The binder, a nanobody, covered a surface built from a helix and a neighboring strand of its target, a DUF1902 domain-containing protein from Nocardia. This patch combined small, aromatic and acidic side chains. The structures and binding effects described here, however believable, were computed and not measured.

Target sequence: MDDIDRHVQLSAIRVQWSAPDRTFVASTDQYPGITYQDESSLAAMSGLVETIHHRIDAGGTGAA

Starting nanobody: EVQLVESGGGLVQAGESLRLSCAASGSIDIFISMGWYRQPPGKQREGVAAIYYRGSIIYAESVKGRFAISKANAKNTVYLQMNSLRPEDTAVYYCKVNLLLGSYWGQGTQVTVSS

Co-folded model of the target and the binder:
Amino acid sequence: MDDIDRHVQLSAIRVQWSAPDRTFVASTDQYPGITYQDESSLAAMSGLVETIHHRIDAGGTGAA
Amino acid sequence: EVQLVESGGGLVQAGESLRLSCAASGSIDIFISMGWYRQPPGKQREGVAAIYYRGSIIYAESVKGRFAISKANAKNTVYLQMNSLRPEDTAVYYCKVNLLLGSYWGQGTQVTVSS
């Protein structure tokens, strides 16, 4: 189990089809401003999680 | 702006192997994912394999055990090793990368597997 996974509730991820883009769009209220799109719904969800983890790593010098 | 250069496609007989390469250049920030998609003749494009920011990998069920995705981070390059090829693997294979700033597709490379 990855401790970082506790920052992303998988059951709270929404994946919605975007007809204009012809892609699935993944999002979560836990991190509102982050989305991820892919032609595969699994890939959209996975990419959202990986994007959130990058955001955490980029801000992860602690409180400073 | 990012450019993707795909290589390694071609015509092979069933049971043979091919290795696809996709090298990214340009304004590269952070790879969230690098992956391969394919479009068989007359069918919709489908995902084949992807490798993510933390190194996790997914494969389409039809290619598990035969295909292997890998990357060379220092070269901004993703590879697809395709073993035990079958006629149903015939498709145009596309590289796709998702950077933090945006996503980009390659032009596609034809893979044809004859029986």
């Amino acid at each position: 189990m990855d401790d970082i996974d506790r920052h992303v509730q998988l059951s709270a991820i929404r994946v919605q089809w975007s007809a204009p883009d012809r892609t699935f769009v993944a999002s979560t209220d836990q991190y509102p401003g982050i989305t991820y799109q892919d032609e595969s719904s699994l890939a959209a969800m996975s990419g959202l999680v990986e994007t959130i983890h990058h955001r955490i790593d980029a801000g992860g010098t602690g409180a400073a | 702006e990012v450019q993707l250069v795909e290589s390694g496609g071609g015509l092979v007989q069933a049971g043979e192997s091919l290795r696809l390469s996709c090298a990214a250049s340009g304004s590269i920030d952070i790879f969230i994912s690098m992956g391969w998609y394919r479009q068989p003749p007359g069918k919709q494009r489908e995902g084949v394999a992807a490798i993510y920011y933390r190194g996790s990998i997914i494969y389409a069920e039809s290619v598990k055990g035969r295909f292997a995705i890998s990357k060379a981070n220092a070269k901004n390059t993703v590879y697809l090793q395709m073993n035990s090829l079958r006629p149903e693997d015939t498709a145009v294979y596309y590289c796709k990368v998702n950077l933090l700033l945006g996503s980009y597709w390659g032009q596609g490379t034809q893979v044809t597997v004859s029986s």

Numbering ran sequentially along each chain, not by an antibody scheme. The nanobody's CDR1 and CDR2 loops lay along the helix, from the target's Leu42 to Asp57, while its CDR3 and framework reached the target's Tyr36, Asp38 and Glu39. Each candidate carried replacements in the nanobody and was compared with the parent, the best design up to that point.

## Candidate 1: positions 52 and 53

Tyrosine 52 and tyrosine 53, both in CDR2, went to phenylalanine. The first had rested on the target's Ser46, Gly47 and Glu50; the second had contacted Glu50, His54 and Asp57, hydrogen bonding to Asp57. The pair was predicted to impair binding greatly, and no reliable complex emerged. Losing a hydroxyl able to bond with Asp57 was a possible cause, though either replacement could have mattered.

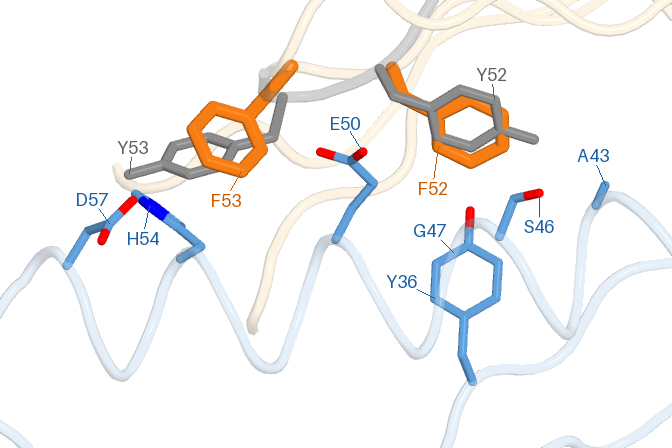
Tyrosines 52 and 53 to phenylalanine near the target's Gly47, Glu50 and Asp57, with old side chains gray, new ones orange and target residues blue. Only one of the repeated predictions is pictured each time, with dashes for its possible hydrogen bonds; the text counts only contacts that most of the models share.

## Candidate 2: positions 30 and 52

Isoleucine 30 to serine, in CDR1 against the target's His54, accompanied tyrosine 52 to phenylalanine, over Ser46, Gly47 and Glu50. This candidate was predicted to improve binding and became the parent. Ser30 only grazed His54, Phe52 added the target's Ala43, and the binder's Leu100 reached Arg55. Credit could not be divided, but tolerance of Phe52 cast suspicion on Phe53 in the previous candidate.

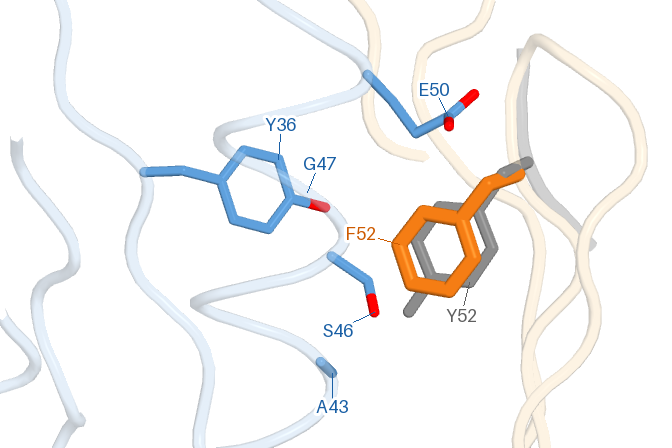
Tyrosine 52 to phenylalanine beside the target's Ala43, Ser46, Gly47 and Glu50.

## Candidate 3: position 54

Arginine 54 to tyrosine replaced a CDR2 residue that formed salt bridges with the target's Asp5 and Glu50 and a hydrogen bond with His53. It was predicted to be very harmful, leaving no trustworthy binding geometry. A neutral ring probably could not substitute for a positive charge between two carboxylates.

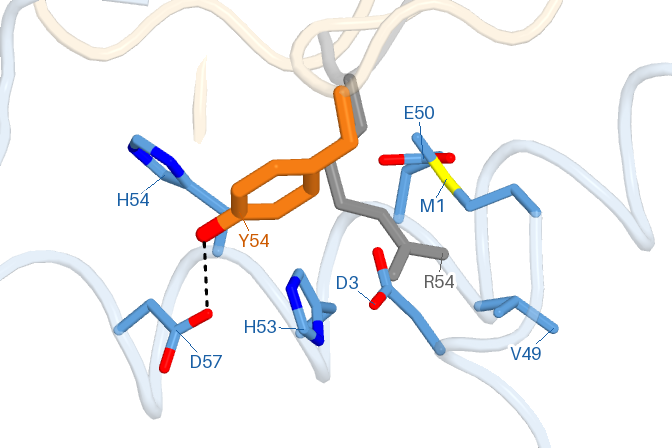
Arginine 54 to tyrosine near the target's Glu50 and His53.

## Candidate 4: positions 53 and 58

Tyrosine 53 to arginine came with isoleucine 58 to leucine, also in CDR2. The tyrosine had touched the target's Glu50, His53, His54 and Asp57, and the isoleucine Leu42 and Ala43. Together they were predicted to impair binding severely. Leu58 kept both partners, but Arg53 retained only His54, and the binder's Ile32 lost Thr51. Position 53 seemed the likelier cause, as its new charge found no acidic partner.

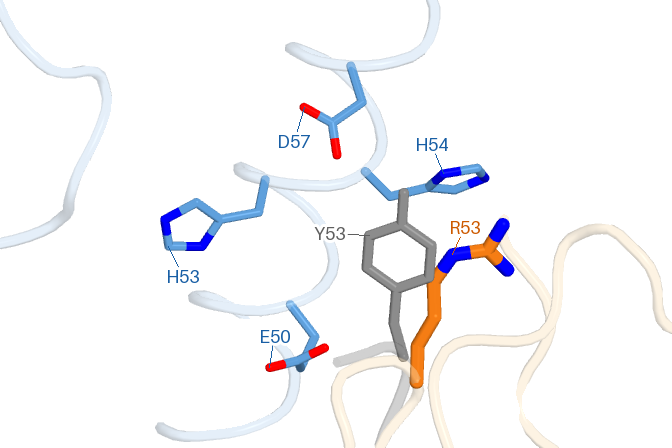
Tyrosine 53 to arginine near the target's Glu50, His53, His54 and Asp57.

## Candidate 5: positions 58 and 100

Here the replacements were isoleucine 58 to arginine, against the target's Leu42 and Ala43, and leucine 100 to valine, in CDR3 against Arg55. The combination was predicted to be harmful. Arg58 hydrogen bonded to the target's Ser46 but left Ala43, while Val100 touched His54 instead of Arg55. A charged group may have suited the nonpolar Leu42 patch poorly.

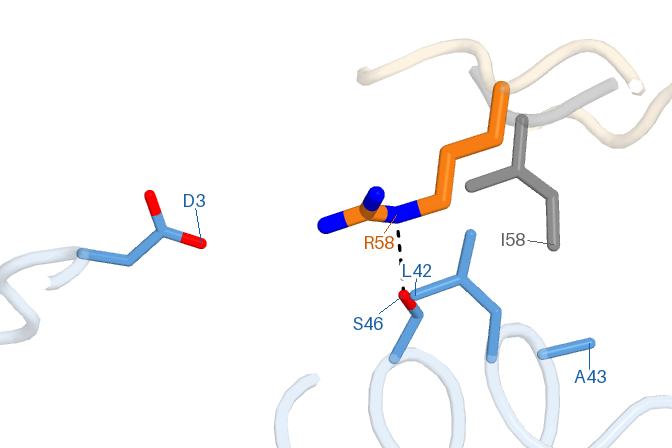
Isoleucine 58 to arginine beside the target's Leu42, Ala43 and Ser46.

## Candidate 6: positions 98 and 100

Asparagine 98 to serine joined leucine 100 to valine in CDR3. The asparagine had packed against and hydrogen bonded to the target's Tyr36, and the leucine had touched Arg55. Predicted to be helpful, both were carried forward. Ser98 preserved both interactions, and Val100 again met His54. The contacts did not explain the gain, but they left Arg58 the main suspect in the previous candidate.

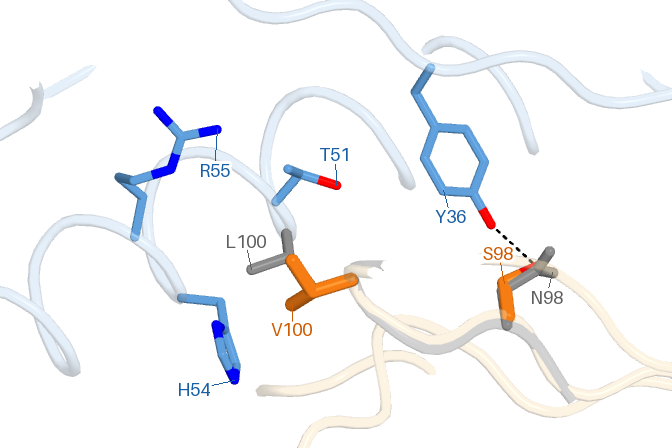
Asparagine 98 to serine and leucine 100 to valine near the target's Tyr36, His54 and Arg55.

## Candidate 7: positions 52 and 56

Phenylalanine 52 to tyrosine, over the target's Ala43, Ser46, Gly47 and Glu50, was paired with serine 56 to phenylalanine, at a CDR2 site that just brushed Glu50. This was predicted to impair binding sharply. The nanobody shifted, putting Phe56 on the target's Glu50, His53 and His54 and Tyr52 on Ser46 and Val49. Since Tyr52 had fitted the starting design, the bulk at 56 plausibly drove the displacement.

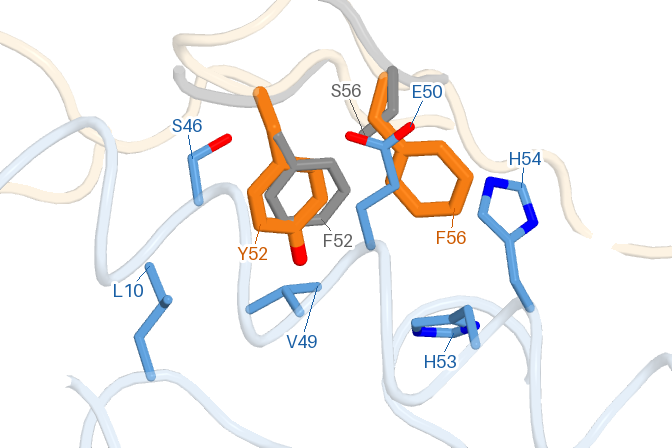
Phenylalanine 52 to tyrosine and serine 56 to phenylalanine near the target's Ser46, Val49 and Glu50, with the old binder laid onto the new pose.

## Candidate 8: positions 32 and 96

Isoleucine 32 to lysine altered a CDR1 residue nestled among the target's Tyr36, Glu50, Thr51 and His54. Lysine 96 to serine altered the CDR3 salt-bridge partner of Asp38. The result was predicted to be highly harmful, with no dependable docking. Burying a charge, losing an ion pair, or both could have been responsible.

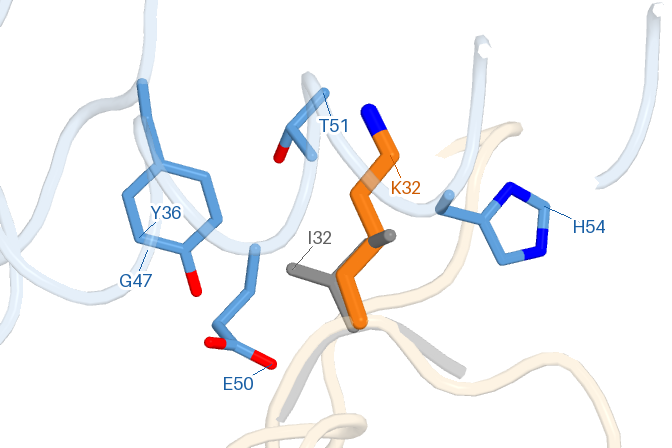
Isoleucine 32 to lysine among the target's Tyr36, Thr51 and His54, with the variant laid onto the parent's pose.

## Candidate 9: positions 32 and 52

Isoleucine 32 to tryptophan, between the target's Tyr36 and the helix, came with phenylalanine 52 to isoleucine, over Gly47 and its neighbors. They were predicted to impair binding heavily, and the model found no convincing arrangement. Tryptophan may have overfilled its niche, while isoleucine may have covered the helix less well than a flat ring.

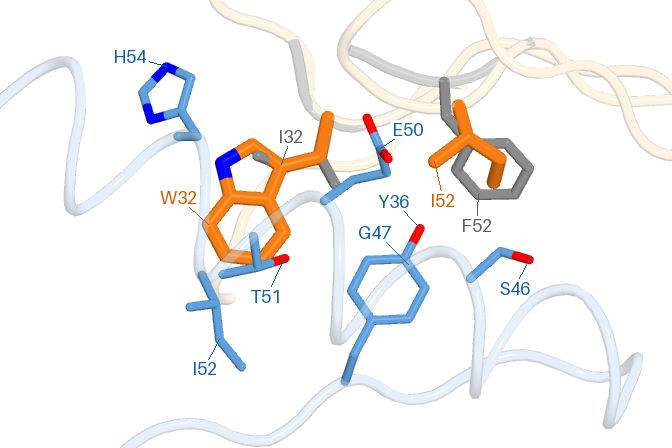
Isoleucine 32 to tryptophan and phenylalanine 52 to isoleucine near the target's Tyr36, Gly47 and Thr51, with the variant laid onto the parent's pose.

## Candidate 10: positions 32 and 98

Isoleucine 32 to tyrosine and serine 98 to tyrosine changed two residues that both touched the target's Tyr36. This candidate was predicted to be very harmful and could not be placed with confidence. Two added rings probably crowded that spot, although neither was tested alone.

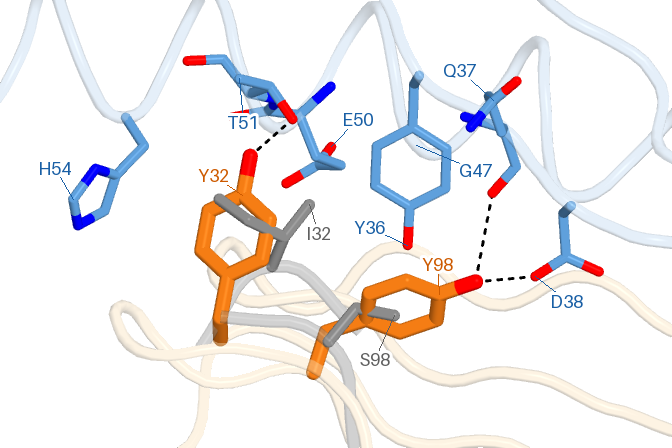
Isoleucine 32 and serine 98 to tyrosine around the target's Tyr36.

## Candidate 11: position 58

Isoleucine 58 to phenylalanine enlarged the side chain lying on the target's Leu42 and Ala43. On its own, it was predicted to impair binding greatly. Phe58 traded Ala43 for Ser40, and the binder's Gln44 gained a hydrogen bond to the target's Arg22. Nonpolar character apparently was not enough here without a suitable shape.

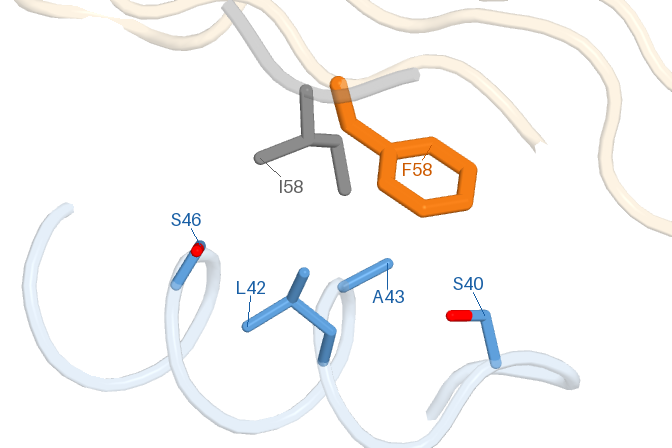
Isoleucine 58 to phenylalanine beside the target's Ser40, Leu42 and Ala43.

## Candidate 12: positions 30 and 53

Serine 30 to arginine, at a glancing contact with the target's His54, accompanied tyrosine 53 to phenylalanine, at the hydrogen bond to Asp57. The pair was predicted to be severely harmful, yielding no credible complex. Both candidates containing Phe53 had now behaved this way, which suggested that the hydroxyl mattered, though Arg30 may have contributed.

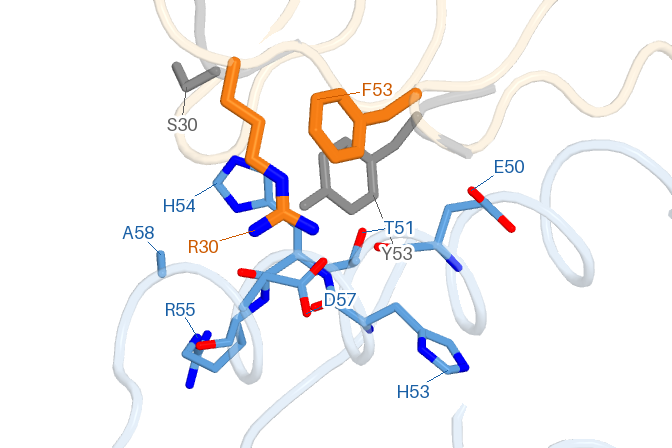
Serine 30 to arginine and tyrosine 53 to phenylalanine near the target's His54 and Asp57, with the variant laid onto the parent's pose.

## Candidate 13: position 98

Serine 98 to valine replaced a residue that both hydrogen bonded to and leaned on the target's Tyr36. It was predicted to improve binding, giving a new parent. Val98 kept the packing without the hydrogen bond, and the binder's framework Tyr37 gained contact with Glu39. A compact nonpolar surface seemed to suit the target's ring better than a hydroxyl did.

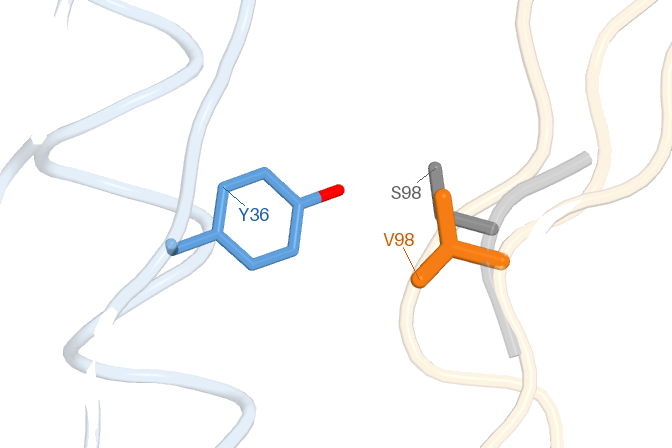
Serine 98 to valine against the target's Tyr36.

## Candidate 14: position 52

Phenylalanine 52 to valine shortened the side chain covering the target's Ala43, Ser46, Gly47 and Glu50. This single replacement was predicted to be very harmful, and the binder's placement became uncertain. Glycine leaves a shallow hollow on a helix, which a broad ring could presumably fill where valine could not.

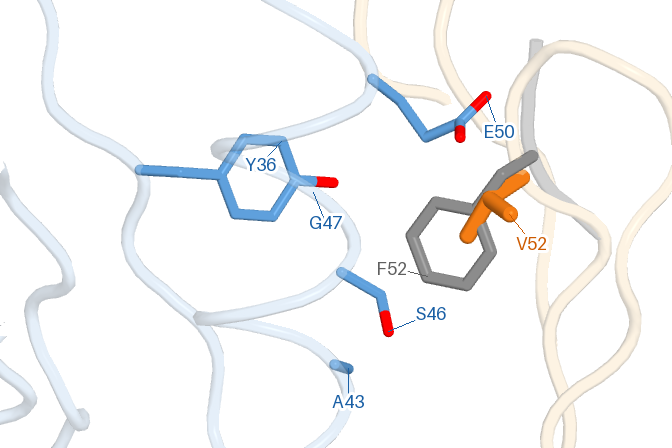
Phenylalanine 52 to valine near the target's Ala43, Ser46, Gly47 and Glu50, with the variant laid onto the parent's pose.

## Candidate 15: positions 33 and 98

Serine 33 to lysine, in CDR1, came with valine 98 to threonine. The serine had hydrogen bonded to the target's Tyr36, and the valine had rested on it. These were predicted to impair binding. Thr98 stayed on Tyr36 and Lys33 formed a salt bridge with Asp38, but the binder's Tyr37 lost Asp38 and its Phe52 lost Ala43. The new ion pair may have displaced an existing partner; threonine's polarity could also have counted.

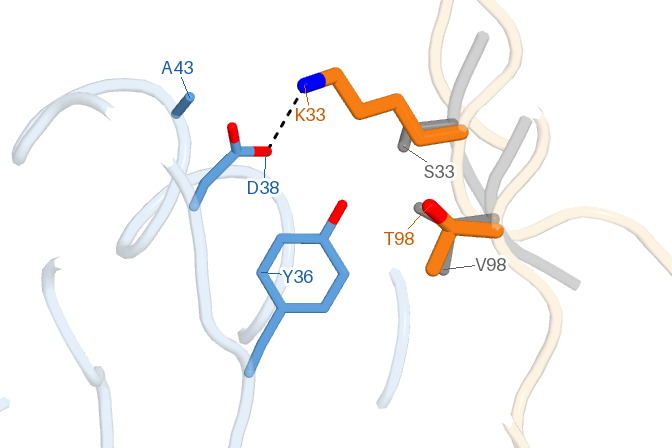
Serine 33 to lysine and valine 98 to threonine near the target's Tyr36 and Asp38.

## Candidate 16: positions 32 and 54

Isoleucine 32 to valine, in the niche beside the target's Tyr36, was combined with arginine 54 to asparagine, at the salt bridges to Asp5 and Glu50. The candidate was predicted to be highly harmful. The nanobody docked differently, with Val32 on the target's Ala43 and Ser46 and Asn54 on Tyr36. Loss of the arginine's charge again offered a likely explanation, although valine's share was unknown.

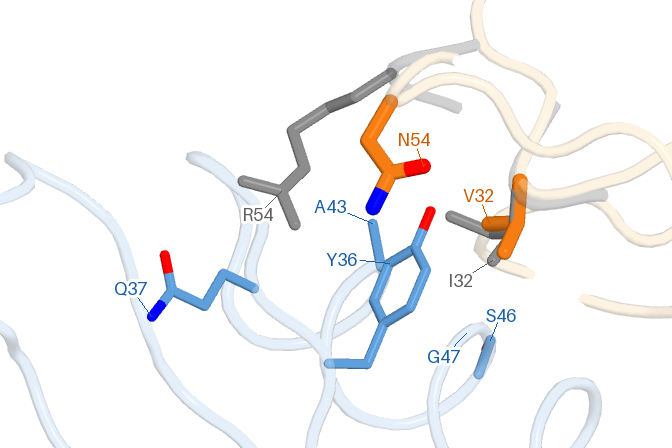
Isoleucine 32 to valine and arginine 54 to asparagine near the target's Tyr36, Ala43 and Ser46, with the old binder laid onto the new pose.

## The resulting design

Candidate 13 was the best overall, carrying Ser30, Phe52, Val98 and Val100. It was predicted to improve binding greatly over the start, with moderate confidence in the modelled interface.

Final nanobody: EVQLVESGGGLVQAGESLRLSCAASGSIDSFISMGWYRQPPGKQREGVAAIFYRGSIIYAESVKGRFAISKANAKNTVYLQMNSLRPEDTAVYYCKVVLVLGSYWGQGTQVTVSS

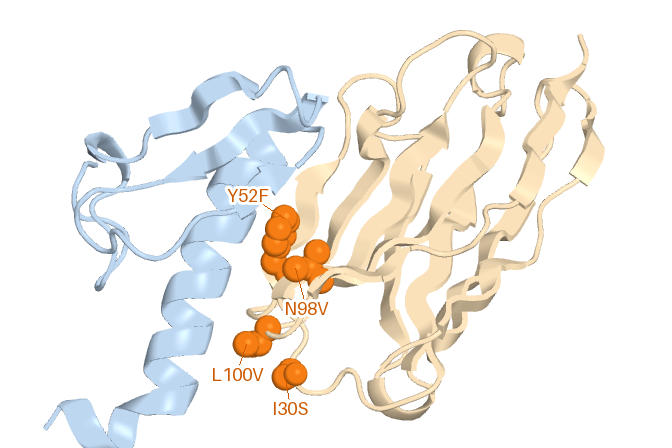
The final complex, with the target pale blue, the binder pale orange and side chains that differ from the start as orange spheres.

## What the target favored

Along the helix, the predictions favored an aromatic ring at binder position 52 over the target's Gly47, a tyrosine at 53 to reach Asp57, and an arginine at 54 for Asp5 and Glu50. Isoleucine suited position 58 against Leu42 and Ala43. It also suited position 32, although that site was only ever changed alongside another.

Around the target's Tyr36, they favored a small nonpolar valine at binder position 98, with Ser33 retained as a hydrogen-bond partner. The binder's Tyr37, Arg45 and Lys96 engaged the acidic Asp38 and Glu39, though none was tested alone. Serine at 30 and valine at 100 were accommodated beside His54.

The predictions argued against shrinking the ring at 52, neutralizing 54 or placing a ring at 58. Less certainly, they discouraged removing the hydroxyl at 53, adding bulk at 32 or 56, and introducing positive charges merely because acidic residues lay nearby.